Binder design against a DUF2249 domain-containing protein from Betaproteobacteria

Target sequence: MNATTIDRIVVPTVPREQRHATIFARFDALAVGGAFEILNDHDPMPLYFQFDQLRAGQFTWDYLQRGPEEFLVRIGRTRAGAAAGAVENCGDDSTSGCACSGT

Starting binder sequence: SEEEYRARVLRVAKKMLRYAKEILEELKEELRRAEGEEGEEIRRIIAELERLIRQLERAIEAGDIREAVRVMSEILDILLERYGV

Computed backbone of the complex, before any changes:
């Protein structure tokens, strides 16, 4: 069952300096279980690395089309999490008292 | 878990290696057509990426996850500055 309204950002139409902010604002506006797509003319692995760094454990990343000239990626939100820079102390085991404190 | 984190870092590092090597080849092609300051900038990026790629390969081989993450951040900074995503 597909949503009838596909939320898609055509990345080359977004000014280079605004791409990060535009995409992360769209992600942060998603409800849990929501998703949007990005369409890019190169493999957007740098963006994946940013998501892994800033939203680890909170997103999904699925290639719907993988080149050679167009890359379509679906980015979904799997759980509410801290925004960049917030402190939850641990991503392990989903306990409130993180066992890995101190590192 | 730490084991899941370690496995994810290694998987991402290998993906970044593959991607960075592809970008390196594209930059070398662009360098052949670039002139003046643009050519100097591309050459600087190529030199930095080659060095960082070697560092990442070594970190992966050594199982040094902290170094791998550090090197990946430096590669990421270069890629984002040039491409935006």
């Amino acid at each position: 069952m597909n949503a009838t309204t596909i939320d898609r950002i055509v990345v080359p139409t977004v000014p280079r300096e605004q791409r990060h902010a535009t995409i992360f604002a769209r992600f942060d506006a998603l409800a849990v279980g929501g998703a949007f797509e990005i369409l890019n003319d190169h493999d957007p692995m740098p963006l994946y690395f940013q998501f892994d760094q800033l939203r680890a454990g909170q997103f999904t990343w699925d290639y719907l089309q993988r080149g050679p000239e167009e890359f379509l990626v679906r980015i979904g939100r799997t759980r509410a999490g801290a925004a960049a820079g917030a402190v939850e102390n641990c991503g392990d085991d989903s306990t409130s008292g993180c066992a890995c404190s101190g590192t | 878990s730490e084991e899941e984190y370690r496995a994810r870092v290694l998987r991402v590092a290998k993906k970044m290696l593959r991607y960075a090597k592809e970008i390196l080849e594209e930059l070398k092609e662009e360098l052949r057509r670039a002139e003046g300051e643009e050519g100097e900038e591309i050459r600087r990026i190529i030199a930095e990426l080659e060095r960082l790629i070697r560092q990442l390969e070594r970190a992966i081989e050594a199982g040094d996850i902290r170094e791998a993450v550090r090197v990946m951040s430096e590669i990421l900074d270069i890629l984002l500055e040039r491409y935006g995503v």

All structures and effects described here are predicted by a model, and real binding may differ.

Problem: The starting binder is the first parent, the design against which a mutant is compared. What does Y19E, in its first helix, do?

Solution: Predicted affinity is much lower, so the parent stays. Binder Tyr19 lies against target Asp43, Met45 and Pro46 and hydrogen bonds to the Asp43 backbone, whereas the mutant has no reliable docked position. Glutamate probably suits this site poorly because it removes the ring and brings a negative charge near an aspartate.

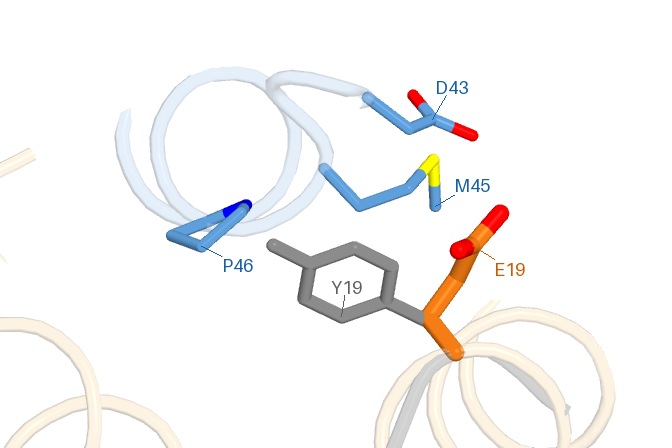
Y19E overlaid on the parent's pose beside target Asp43, Met45 and Pro46, with the old side chain gray, the new one orange and target residues blue. Dashes in these pictures mark polar contacts in a single prediction; only those that persist from model to model count as bonds in the text.

Problem: How does the binder fare with E26Q+R82K, in its first and third helices?

Solution: The pair lowers predicted affinity and is dropped. In the parent, Glu26 grazes target His42, and the backbone of Arg82 hydrogen bonds to target Arg16. The mutant cannot be placed with confidence. Both swaps are conservative, and these contacts do not reveal which one matters.

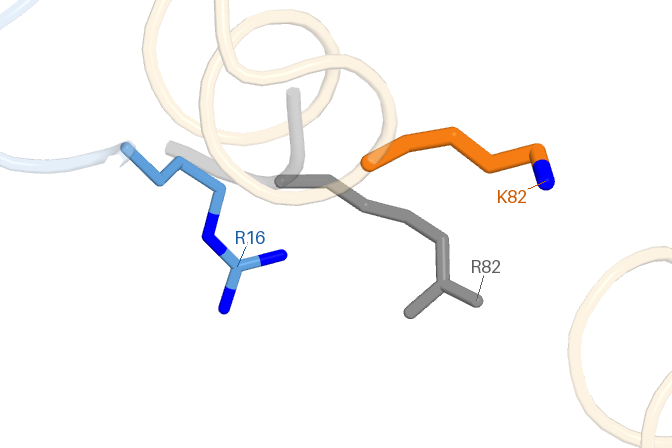
R82K with target Arg16.

Problem: L79V+V85A shortens a side chain in the binder's third helix and another in its terminal loop. What follows?

Solution: Predicted affinity is far lower, and the parent is kept. Binder Leu79 rests on target Pro46, while Val85 meets target Val11 and Arg19. With both trimmed, no dependable binding arrangement emerges. Lost hydrophobic contact is a plausible cause, though it cannot be assigned to either swap.

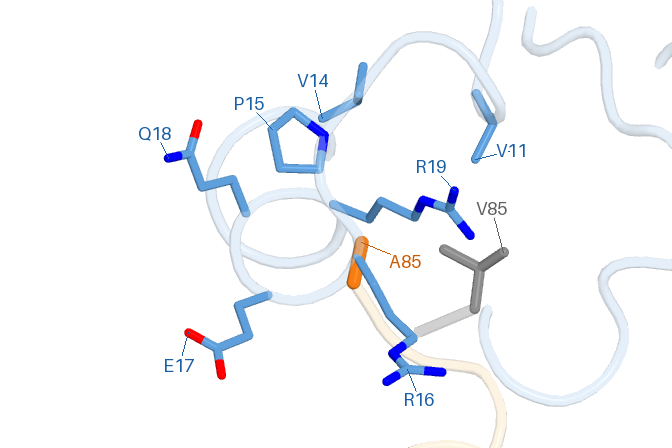
V85A overlaid on the parent's pose, among target residues including Val11, Arg16 and Arg19.

Problem: What is the effect of V12N, a polar swap in the binder's first helix?

Solution: Predicted affinity is higher, and this mutant becomes the parent. Val12 sits against target Phe49. Asn12 keeps that contact and adds a hydrogen bond to target Asp52. In this setting, a compact amide seems able to serve both the aromatic ring and the neighboring carboxylate.

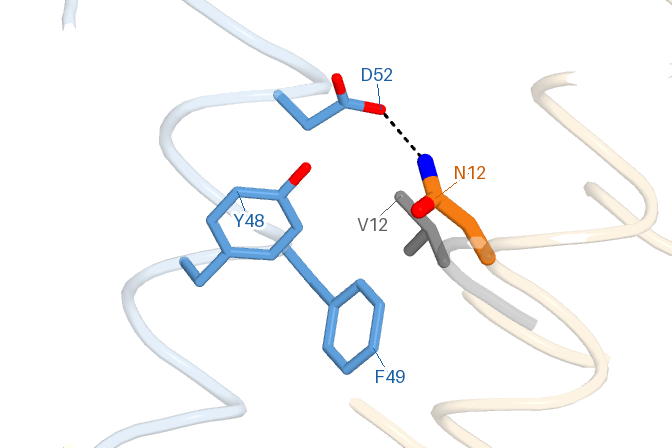
V12N with target Tyr48, Phe49 and Asp52.

Problem: R8L+E81Q removes a charge from each of the binder's first and third helices. How does it compare?

Solution: It has lower predicted affinity and is set aside. Arg8 only brushes target Asp52 in this parent, and Leu8 has no lasting target contact. The backbone hydrogen bond from binder Glu81 to target Arg16 fades to a faint touch with Gln81. Each swap removes a charge that complements a nearby target residue, so either could contribute.

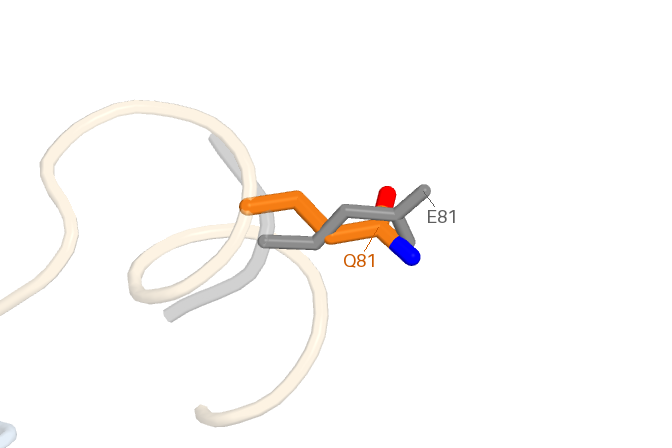
E81Q, with no target residue near enough to be drawn.

Problem: What happens when L79F puts an aromatic ring in the binder's third helix?

Solution: Predicted affinity is lower, so Leu79 stays. Phe79 still meets target Pro46, but binder Leu80 loses its contact with that proline, and binder Val85 loses a backbone hydrogen bond with target Leu47. The larger ring may keep its neighbors from settling against the target.

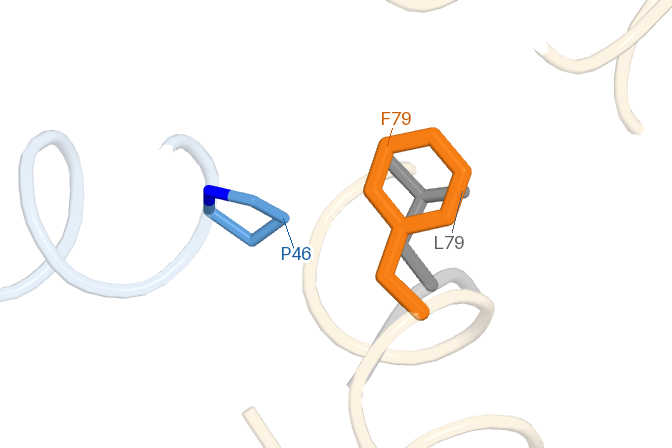
L79F with target Pro46.

Problem: N12L+Y19F makes the binder's first helix more hydrophobic. What is the result?

Solution: The mutant's predicted affinity is much lower, and it is discarded. Leu12 touches target Phe49 and Asp52 but cannot form the hydrogen bond that Asn12 makes to Asp52. Phe19 keeps the contacts with target Asp43, Met45 and Pro46 but lacks the hydroxyl that bonds to the Asp43 backbone. Losing these polar links together probably hurts this parent, although their separate costs are unknown.

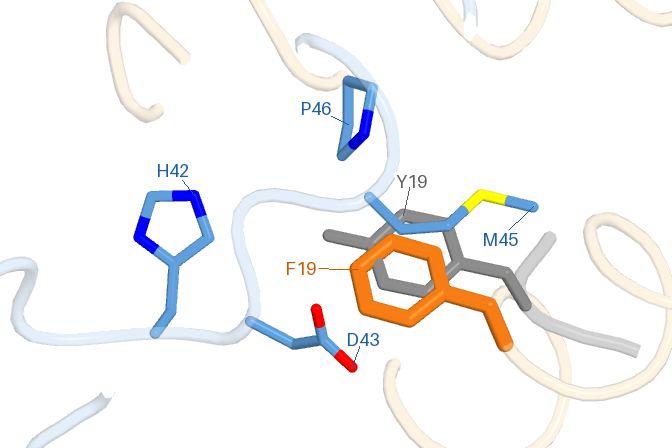
Y19F with target His42, Asp43, Met45 and Pro46.

Problem: How does the binder respond to S73I+R82Y, both in its third helix?

Solution: Predicted affinity falls far below that of the parent, which stays. Neither Ser73 nor Ile73 engages the target steadily. Tyr82 makes a backbone hydrogen bond to target Arg16, which Arg82 only skims in this parent, but binder Leu80 comes away from target Pro46. That loss also accompanies L79F, suggesting that the fit around Pro46 matters.

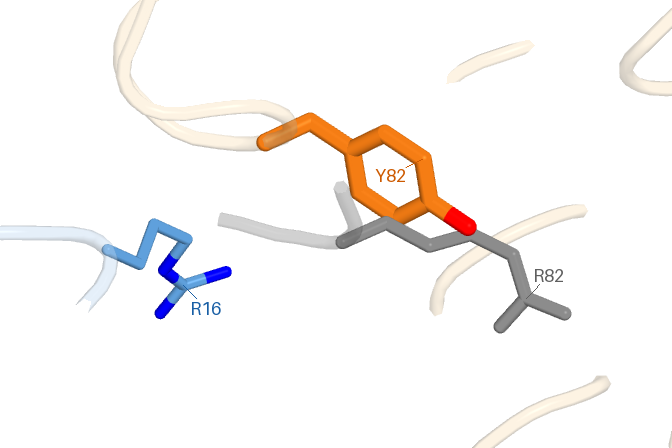
R82Y with target Arg16.

Problem: What do the adjacent swaps R82K+Y83W do at the end of the binder's third helix?

Solution: They give lower predicted affinity and are not kept. Lys82 forms a backbone hydrogen bond to target Arg16 in place of a marginal contact, and Trp83 retains the backbone hydrogen bond that Tyr83 makes to target Arg19. These contacts do not explain the decline.

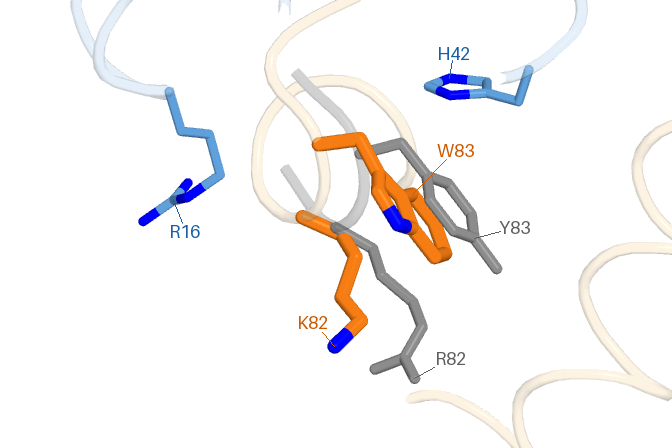
R82K+Y83W with target Arg16 and His42.

Problem: N12V+S73N restores valine in the binder's first helix and adds an amide to its third. How does it fare?

Solution: Predicted affinity is lower, so the parent keeps Asn12 and Ser73. Val12 touches target Phe49 and Asp52 without the hydrogen bond to Asp52. Asn73 gains a hydrogen bond to target Gln53, where Ser73 has no steady partner, and binder Tyr19 now reaches Phe49. These gains may not offset the reversal of V12N, which helps on its own in the starting binder.

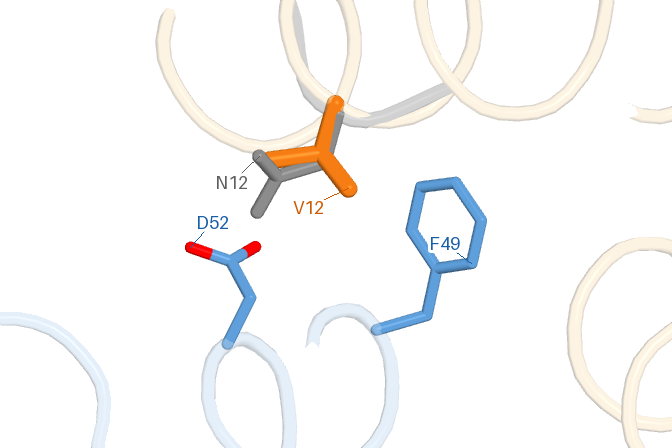
N12V with target Phe49 and Asp52, the old binder overlaid on the new pose.

Problem: R66P+V85P places one proline in the binder's third helix and another at its last position. What is the outcome?

Solution: Predicted affinity is higher, and both prolines pass into the new parent. Position 66 has no steady target contact before or after. Val85 meets target Val11 and Arg19 and shares a backbone hydrogen bond with Leu47, whereas Pro85 only lightly touches Arg19, Asn40 and His42.

The binder also shifts. Its Asn12 leaves target Phe49 to lie against Tyr48 and hydrogen bond with it, and its Lys15 reaches Tyr48 too. Binder Tyr19 and Tyr83 lose their hydrogen bonds to the target Asp43 backbone and Arg19, respectively. Proline restricts the backbone and may favor this new seating, but neither swap can be credited alone.

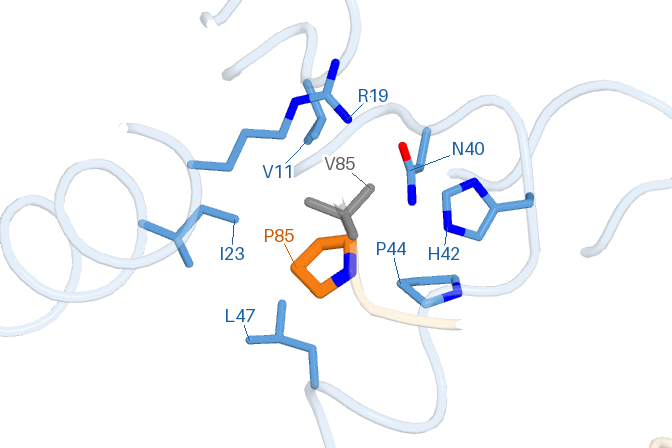
V85P among target residues including Arg19, Asn40, His42 and Leu47.

Problem: What does R8M, in the binder's first helix, do to this parent?

Solution: The swap leaves predicted affinity lower and is rejected. Here Arg8 forms a salt bridge with target Asp52. Uncharged Met8 merely grazes target Ala56, and the binder moves. The loss of the charge pair is the likely cause, consistent with the result for R8L+E81Q.

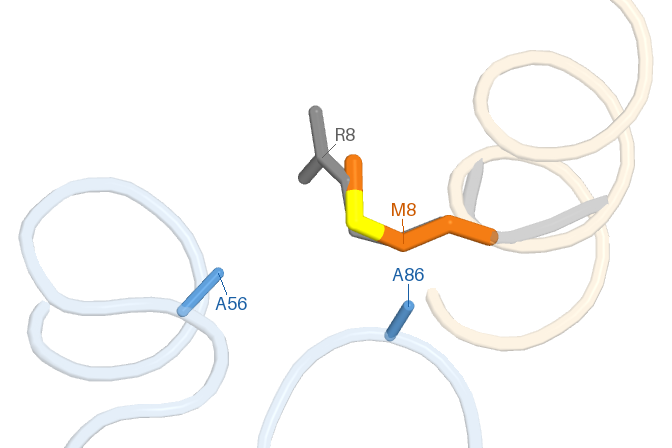
R8M with target Ala56 and Ala86, the old binder overlaid on the new pose.

Problem: How does L79Y, in the binder's third helix, compare with the parent?

Solution: Its predicted affinity is much lower, and Leu79 is retained. Leucine lies against target Pro46, but with tyrosine there is no trustworthy docked arrangement. Taken with the phenylalanine and valine mutants, this suggests a site that fits leucine's size and shape closely.

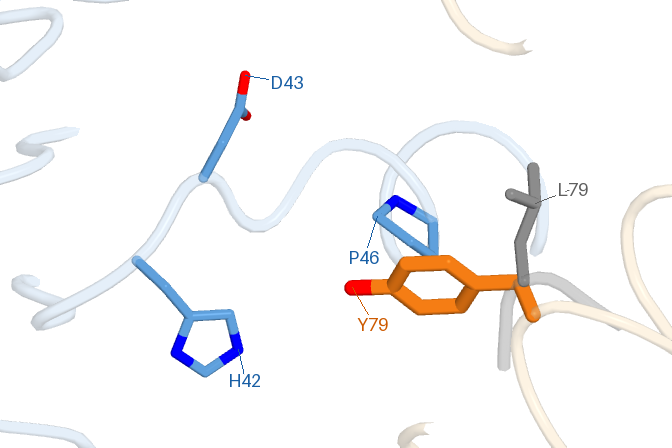
L79Y overlaid on the parent's pose, with target His42, Asp43 and Pro46.

Problem: What comes of E4W+M16I, both in the binder's first helix?

Solution: Predicted affinity is far lower, leaving the parent in place. Trp4 reaches target Glu88, whereas Glu4 has no steady contact, and Ile16 touches target Phe49 as Met16 does. However, the binder shifts, and its Asn12 and Lys15 both lose hold of target Tyr48. Either the bulky tryptophan or the branched isoleucine could be unseating the helix.

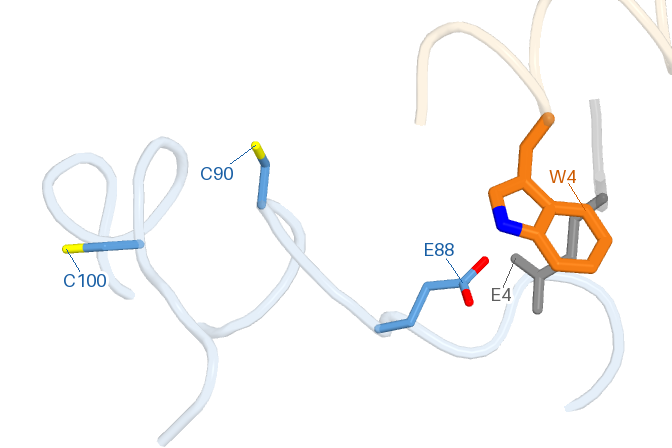
E4W with target Glu88, Cys90 and Cys100.

Problem: L76T+G84Q adds polar side chains to the binder's third helix and terminal loop. What is the effect?

Solution: The mutant has much lower predicted affinity and is not carried forward. Leu76 covers target Pro46 and Phe49, while Thr76 only skims Phe49 and Gln53 in a shifted pose. Gln84 keeps the backbone hydrogen bond from Gly84 to target His42 and adds contact with target Arg16. Lost hydrophobic cover is a likely cause, though giving up glycine's flexibility may also count.

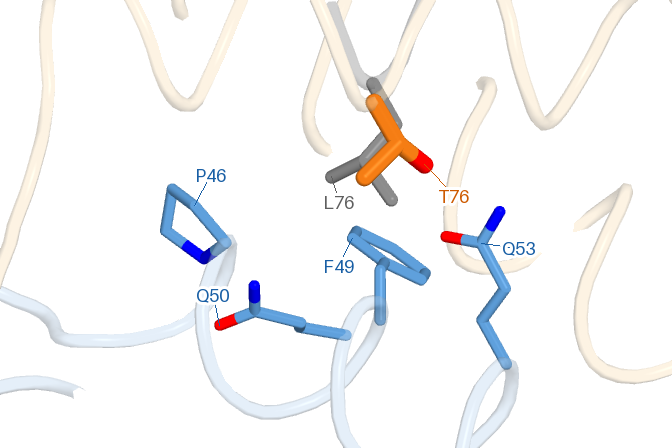
L76T with target Pro46, Phe49, Gln50 and Gln53.

Problem: How does N12V+K15M, in the binder's first helix, affect it?

Solution: Predicted affinity is higher, making this mutant the parent. Asn12 hydrogen bonds to target Tyr48 and Asp52. Val12 gives up those bonds and lies against Phe49 and Asp52 as the pose shifts. Lys15 touches target Met45, Tyr48 and Phe49, and Met15 keeps the contacts with the aromatic pair.

Valine and methionine plausibly offer those rings a better nonpolar surface. Yet valine at position 12 compares unfavorably with asparagine in the earlier designs, so its value appears to depend on its neighbors and the pose. Met15 is not tested alone.

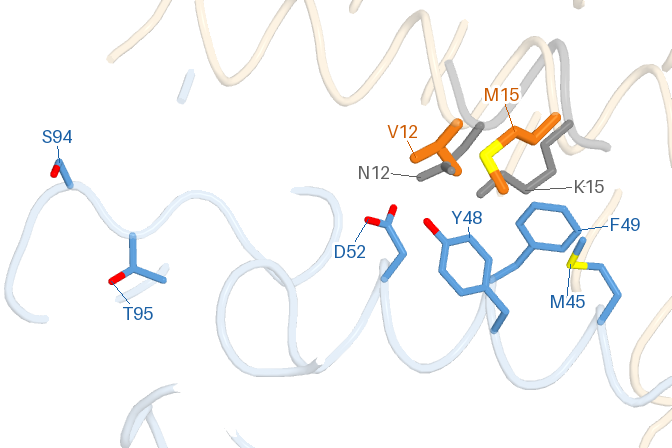
N12V+K15M among target residues including Met45, Tyr48, Phe49 and Asp52.

Problem: Y19V+Y83V replaces tyrosines in the binder's first and third helices. What follows?

Solution: Predicted affinity is much lower, and both tyrosines stay. Tyr19 spans target Met45, Pro46 and Phe49, but Val19 misses Pro46. Val83 sits against target His42 and Pro46, which Tyr83 only brushes along with Asp43, and binder Leu79 gains contact with Phe49. These additions probably cannot replace the broad surface of the rings, though the two swaps are not separated.

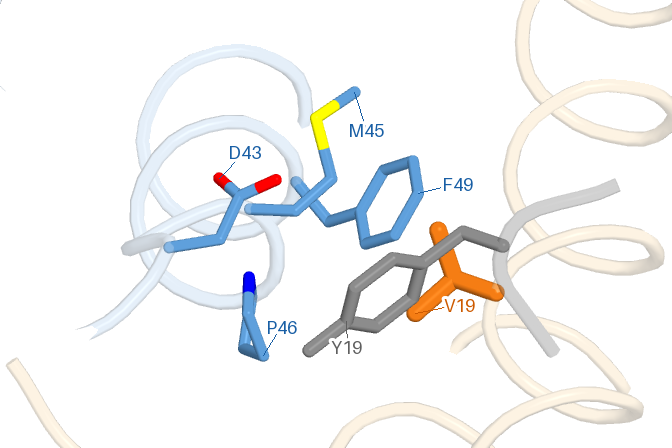
Y19V with target Asp43, Met45, Pro46 and Phe49.

Problem: What is the result of Y5Q+P85Y, in the binder's first helix and at its last position?

Solution: The pair sends predicted affinity far lower, and the parent stands. Neither Tyr5 nor Gln5 contacts the target steadily. In this parent, Pro85 nestles against target His20, Ile23 and Leu47, and its backbone hydrogen bonds to Arg19. Tyr85 instead bonds to Asn40 and lies along Pro44, Pro46 and Leu47. The binder shifts, and its Gly84 loses the backbone hydrogen bond to target His42. Tyrosine may be too large for proline's niche, although an indirect effect of Y5Q is possible.

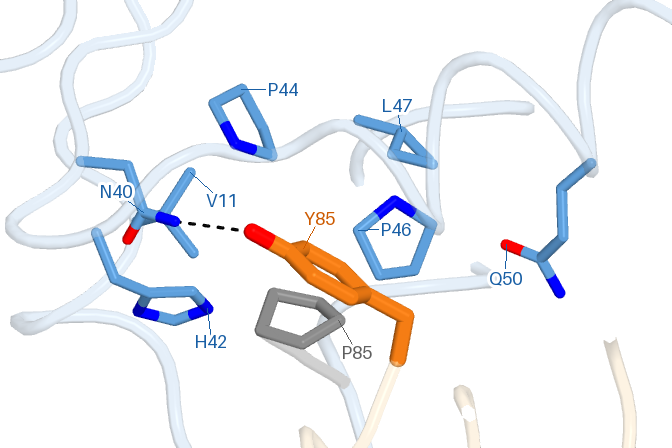
P85Y among target residues including Asn40, His42, Pro46 and Leu47, the old binder overlaid on the new pose.

The best design overall is the starting binder with K15M+R66P+V85P, position 12 having returned to valine. Its predicted affinity is much higher than at the start, and its interface is modelled with confidence.

Final binder sequence: SEEEYRARVLRVAKMMLRYAKEILEELKEELRRAEGEEGEEIRRIIAELERLIRQLERAIEAGDIPEAVRVMSEILDILLERYGP

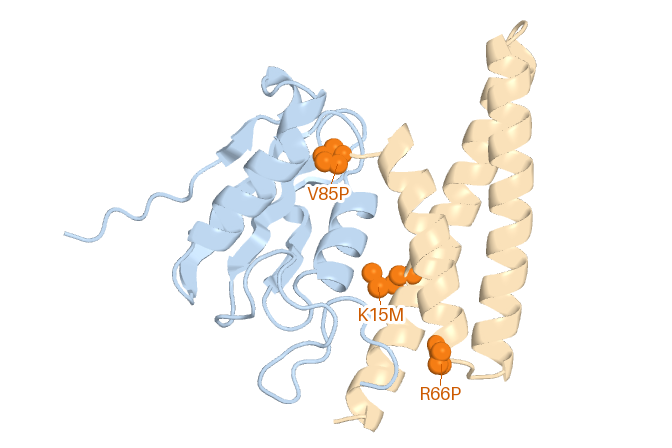
The whole final complex, with the target pale blue, the binder pale orange and side chains that differ from the start as orange spheres.

The predictions favor a binder that covers the target's Met45, Pro46, Tyr48 and Phe49 with well-fitted, largely nonpolar side chains. On the first helix, that means Val12 and Met15 together, Met16 against Phe49, and tyrosine at position 19. On the third, it means leucines at 76, 79 and 80 around target Pro46, with Leu76 and Leu80 also reaching Gln50. At the edges, they favor a positively charged Arg8 paired with target Asp52, and a compact Gly84 and Pro85 ending whose backbone bonds to target His42 and Arg19. Pro66 accompanies Pro85 without a demonstrated role of its own.

The same predictions argue against an acid at binder position 19, an aromatic ring at 79 and loss of the charge at 8. Less certainly, since the swaps come in pairs, they disfavor smaller residues at 19, 76 and 79 and a bulky one at 85. A new contact is of little modelled benefit when it comes at the expense of the fit around target Pro46, Tyr48 and Phe49.